# Swapping side chains on a minibinder for dynein light chain

A phenylalanine on a strand of the dynein light chain from Digenea offers a binder a greasy foothold, right beside a charged aspartate. The starting design, a 64-residue minibinder, covered both with its sheet, reached over a neighbouring helix and paired its first strand with a strand of the target.

Target sequence: MLQESNQKEYLQSDMNGQMRRTVLELCGEAFRLFRVEKDIASYVREGMRTQYPGIWHCIVGEKFGSAVSYESNTFINFYFDRYGILLFKAG

Starting binder: LILLLERVKDPNVKDLDDDYEYDYSLRLVDDDEETGKRYLHVWYVFRHKKTGEKKYKYRKKIIN

All structures and binding changes here were computed, not measured. Each variant made swaps in the parent sequence, meaning the best binder up to that point.

## Aspartate 31 to glutamine, histidine 41 to arginine

With Gln31 and Arg41, predicted affinity fell sharply. Position 31 lost its backbone hydrogen bond to target Arg20. Arg41 gained a salt bridge to target Glu25 but gave up the histidine's contact with target Arg21. Either swap could have been responsible.

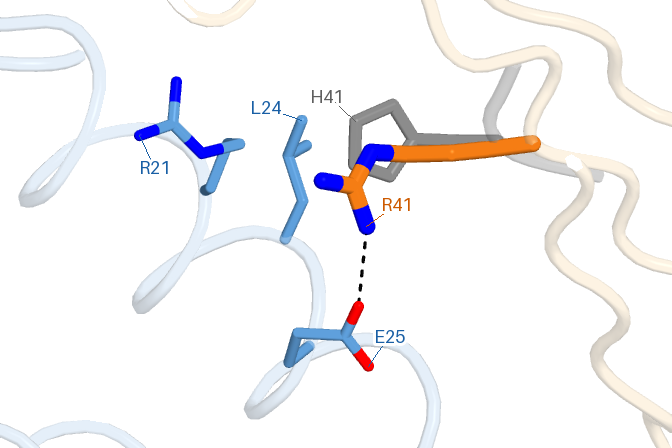
Histidine 41 to arginine, with the old side chain in gray, the new in orange, and target Arg21, Leu24 and Glu25 in blue. The close-ups each come from a single predicted structure, whose polar contacts are dashed; some don't hold up in repeat predictions, and the text doesn't count them.

## Leucine 1 to tyrosine

The consequence of Tyr1 was weaker predicted binding. Like leucine, it paired its backbone with target Ser13 and lay against target Arg20, so its own contacts did not explain the decline.

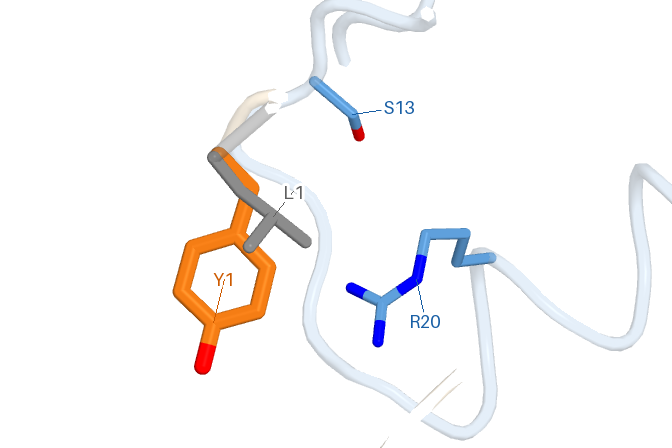
Leucine 1 to tyrosine, beside target Ser13 and Arg20.

## Isoleucine 2 to serine, arginine 7 to lysine

Ser2 and Lys7 seemed to leave modelled affinity about intact. Position 2 traded contact with target Tyr10 for a hydrogen bond to target Gln12. Lys7 lost arginine's links to target Gln7 and Asp81 but bridged to target Glu4. The trades may have balanced, and the parent sequence stayed.

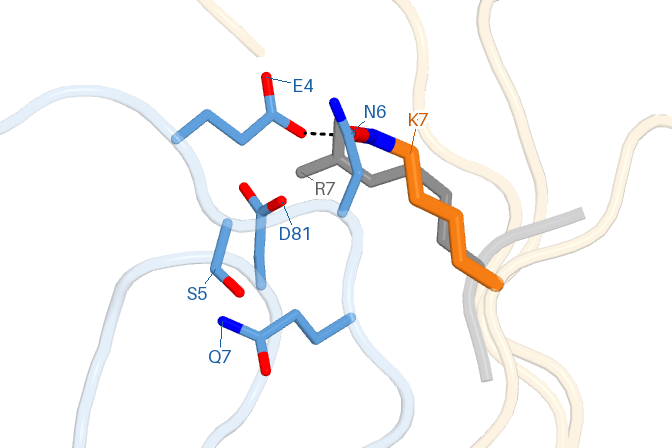
Arginine 7 to lysine, with target Glu4, Gln7 and Asp81.

## Leucine 5 to tyrosine, glutamate 6 to valine

With Tyr5 and Val6, predicted affinity held roughly steady. Tyr5 kept the backbone bond to target Glu9 and leaned on target Tyr10 instead of Phe80, while Val6 lost the salt bridge to target Lys8. Neither swap was kept.

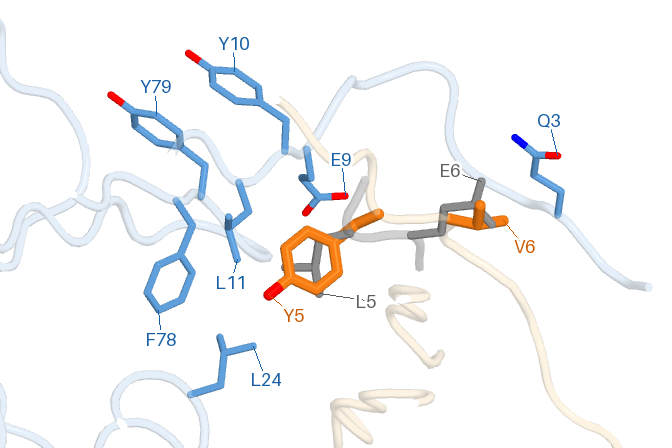
Leucine 5 to tyrosine and glutamate 6 to valine, near target Glu9, Tyr10 and Leu11.

## Tyrosine 39 to glutamine

The result of Gln39 was weakened binding in the model. It still touched target Arg21, but binder Asp30 lost its salt bridge to that residue. A flat aromatic ring may support the arginine better than a flexible amide does.

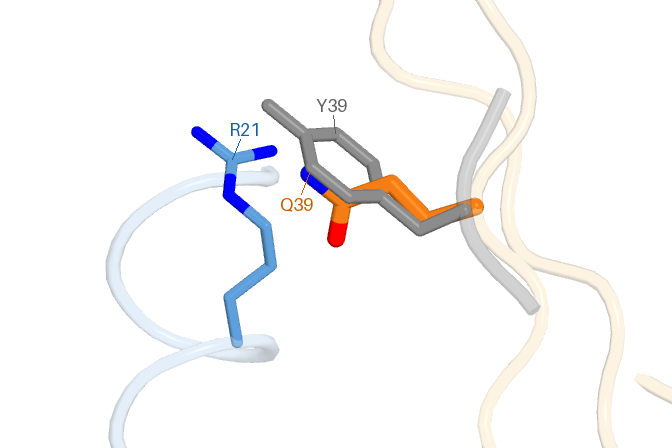
Tyrosine 39 to glutamine, next to target Arg21.

## Isoleucine 2 to valine, leucine 5 to aspartate

Val2 and Asp5 appeared to diminish predicted affinity. The binder shifted, Val2 had no steady contact, and the first strand lost its backbone bonds to target Glu9, Leu11 and Ser13. Placing an acid near target Glu9 was a plausible cause, though neither swap was tested alone.

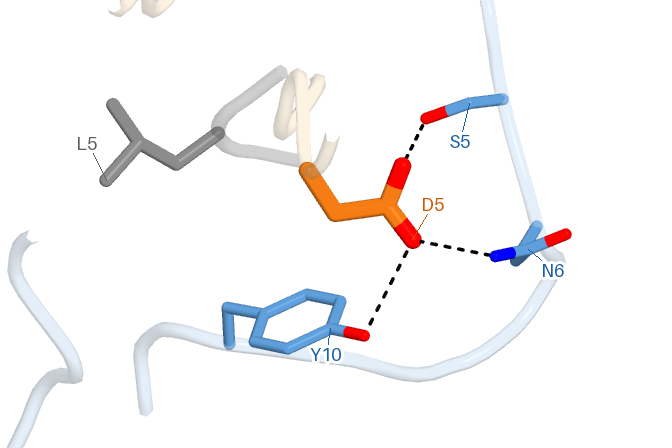
Leucine 5 to aspartate, with the old binder laid onto the new pose near target Ser5, Asn6 and Tyr10.

## Tyrosine 58 to glutamate

Under the swap to Glu58, expected affinity went down. The tyrosine had rested on Glu25 and Gly28 of the target helix, whereas glutamate only grazed the surface. Glycine leaves room that a broad ring probably fills better, without bringing a negative charge toward target Glu25.

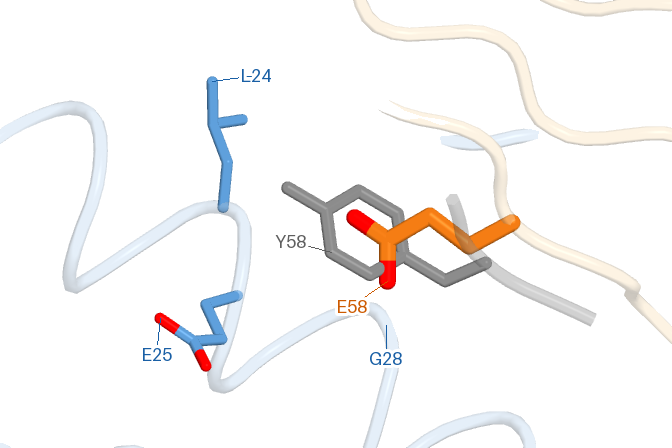
Tyrosine 58 to glutamate, over target Leu24, Glu25 and Gly28.

## Lysine 54 to isoleucine

Introducing Ile54 led to weaker computed binding. The lysine's salt bridge to target Asp81 vanished, and isoleucine merely brushed target Arg35. This charged patch apparently had little to offer a hydrocarbon side chain.

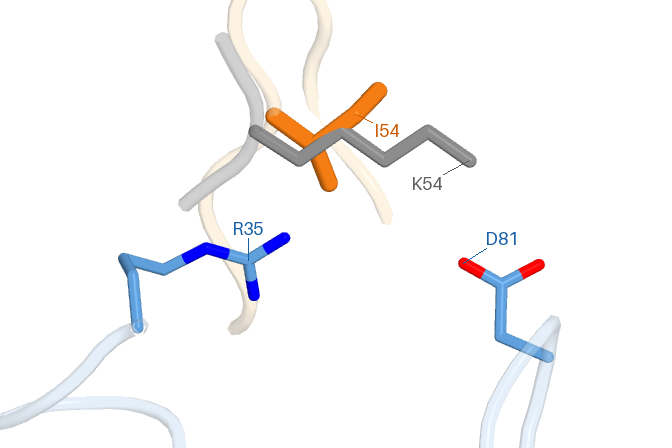
Lysine 54 to isoleucine, with target Arg35 and Asp81.

## Leucine 1 to phenylalanine, arginine 7 to tryptophan

Phe1 and Trp7 seemed to reduce predicted affinity. Both kept their backbone bonds, but Phe1 lay against target Ser13 instead of Arg20, and Trp7 touched target Asp81 without arginine's salt bridge. Their effects could not be separated.

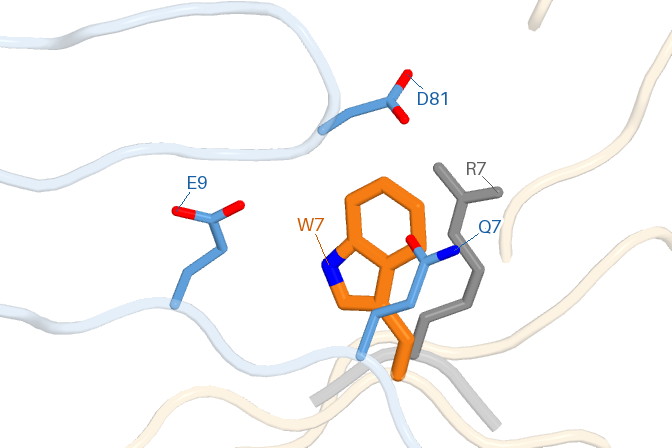
Arginine 7 to tryptophan, near target Gln7, Glu9 and Asp81.

## Leucine 4 to lysine

With Lys4, predicted affinity went up. Leucine had sat against target Tyr10, while lysine only skimmed that residue and Glu9. Nearby, binder Leu5 exchanged target Phe80 for Tyr10, binder Arg7 gained a salt bridge to target Glu9, and binder Glu6 lost one to target Lys8.

A positive charge near target Glu9 may have helped, but these mixed changes gave no clear explanation. Lys4 joined the parent sequence.

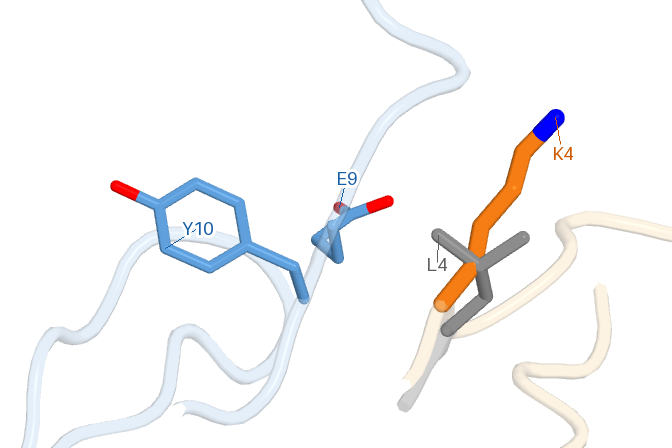
Leucine 4 to lysine, beside target Glu9 and Tyr10.

## Tryptophan 43 to isoleucine

The consequence of Ile43 was strengthened binding in the model. Tryptophan had touched target Leu24 and Phe80, and isoleucine kept only the latter. Branched side chains like isoleucine's favor strands, so the benefit may have come from a better-seated sheet. Ile43 was carried forward alongside Lys4.

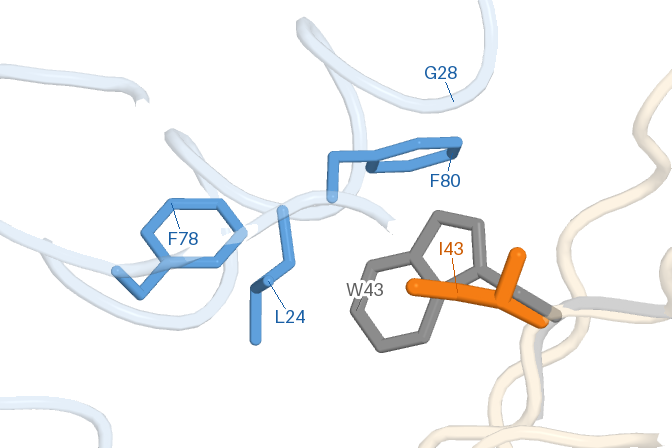
Tryptophan 43 to isoleucine, with target Leu24, Gly28, Phe78 and Phe80.

## Leucine 5 to isoleucine, aspartate 30 to glutamine

Ile5 and Gln30 appeared to cut predicted affinity severely. In the parent sequence, Leu5 had nestled against target Glu9 and Leu11, and Asp30 had formed a salt bridge with target Arg20. The variant could not be placed reliably on the target, leaving its contacts unknown.

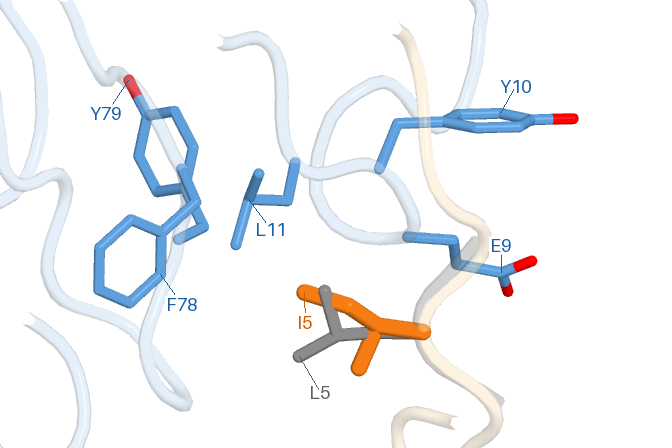
Leucine 5 to isoleucine, with target Glu9, Tyr10 and Leu11.

## Aspartate 30 to tyrosine

With Tyr30 alone, expected affinity plunged, and again no dependable binding arrangement emerged. Both replacements tried here removed the negative charge facing target Arg20, which suggested that the salt bridge helped position the binder.

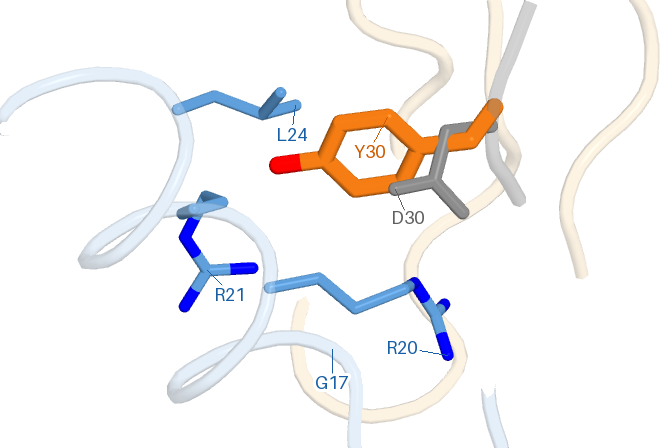
Aspartate 30 to tyrosine, with target Gly17, Arg20, Arg21 and Leu24.

## Histidine 41 to tyrosine

The result of Tyr41 was much weaker predicted binding. It touched target Arg21 and Leu24 as histidine had, although binder Asp31 lost its backbone bond to target Arg20. The larger ring may have fitted poorly, but the contacts did not account for so steep a drop.

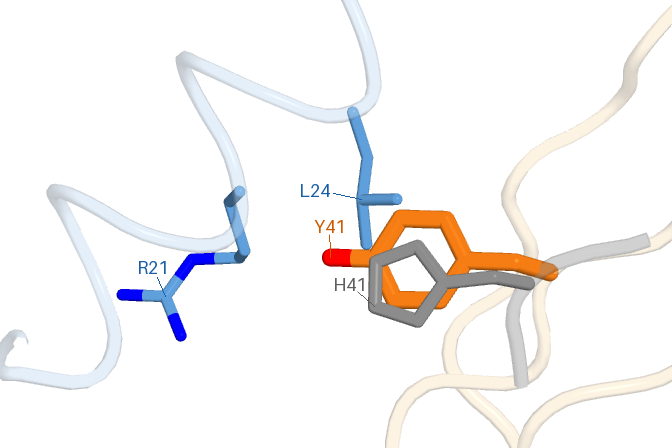
Histidine 41 to tyrosine, against target Arg21 and Leu24.

## Leucine 1 to tyrosine, tyrosine 56 to asparagine

Tyr1 and Asn56 seemed to diminish modelled affinity greatly, leaving the binder's placement uncertain. Leu1 had paired with target Ser13, while Tyr56 had touched target Phe31 and Phe80 and hydrogen-bonded to target Asp81. A short asparagine could hardly span that patch, but Tyr1 had hurt an earlier parent sequence, so the blame could be shared.

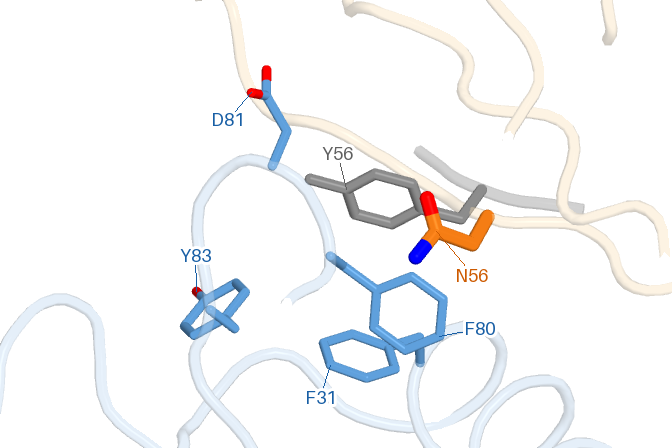
Tyrosine 56 to asparagine, with target Phe31, Phe80, Asp81 and Tyr83.

## Lysine 54 to glutamate, lysine 60 to glutamate

With Glu54 and Glu60, predicted affinity rose. Position 54 traded its salt bridge with target Asp81 for one with target Arg82, despite remaining near the aspartate's negative charge. Position 60 lost its bridge to target Glu25 but stayed against target Arg21, no longer bringing a positive charge to it.

Both acids plausibly suited the target's arginines, though neither could be credited alone. Both entered the parent sequence.

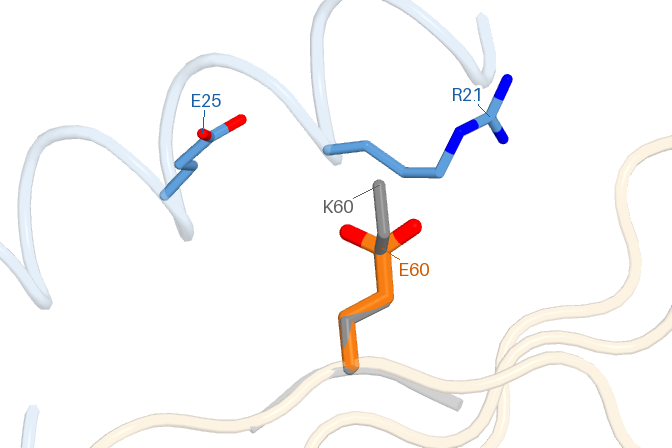
Lysine 60 to glutamate, near target Arg21 and Glu25.

## Histidine 41 to tyrosine, glutamate 54 to aspartate

Combining Tyr41 and Asp54 led to weaker computed binding. Tyr41 again touched target Arg21 and Leu24. The shorter Asp54 kept the salt bridge to target Arg82 but no longer lay against it. Tyr41 was the likelier culprit given its earlier showing, although Asp54 was never tried alone.

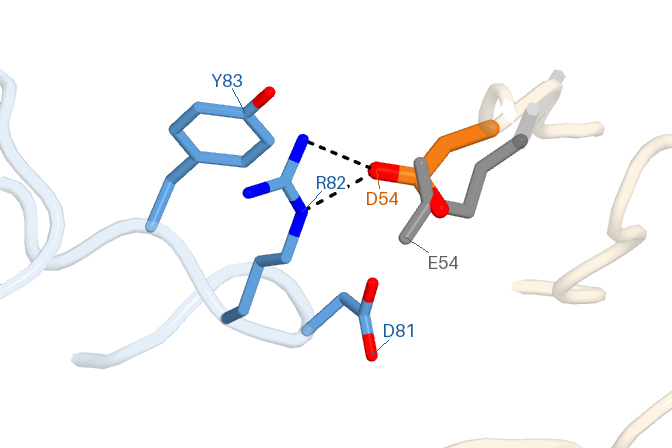
Glutamate 54 to aspartate, beside target Asp81, Arg82 and Tyr83.

## What this target wants from a binder

The best design combined leucine 4 to lysine, tryptophan 43 to isoleucine, and lysines 54 and 60 to glutamate. It was predicted to bind far better than the start, with a confidently modelled interface.

Final binder: LILKLERVKDPNVKDLDDDYEYDYSLRLVDDDEETGKRYLHVIYVFRHKKTGEEKYKYREKIIN

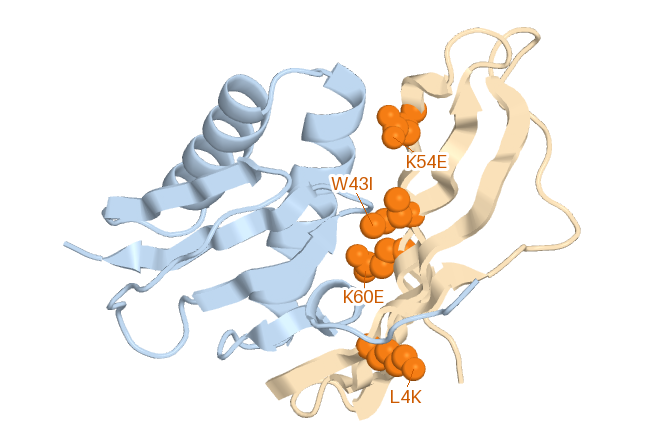
The final complex, with the target in pale blue, the binder in pale orange and the changed side chains as orange spheres.

The predictions favor a first strand whose positions 1, 3 and 5 pair with the backbone of target Ser13, Leu11 and Glu9, with leucine at 1 and lysine at 4. Over target Phe80, they favor a compact isoleucine at 43 and a tyrosine at 56 that also bonds to target Asp81.

Along the target helix, they favor binder Asp30 facing target Arg20, binder Tyr39 and His41 against target Arg21, and binder Tyr58 over target Gly28. Glutamates at 54 and 60, taken together, suit target Arg82 and Arg21.

The predictions argue most strongly against removing the acid at 30 or enlarging His41. They also disfavor aromatics at 1, isoleucine at 54, smaller polar replacements for the tyrosines at 39, 58 and probably 56, and swaps that unzip the first strand from the target.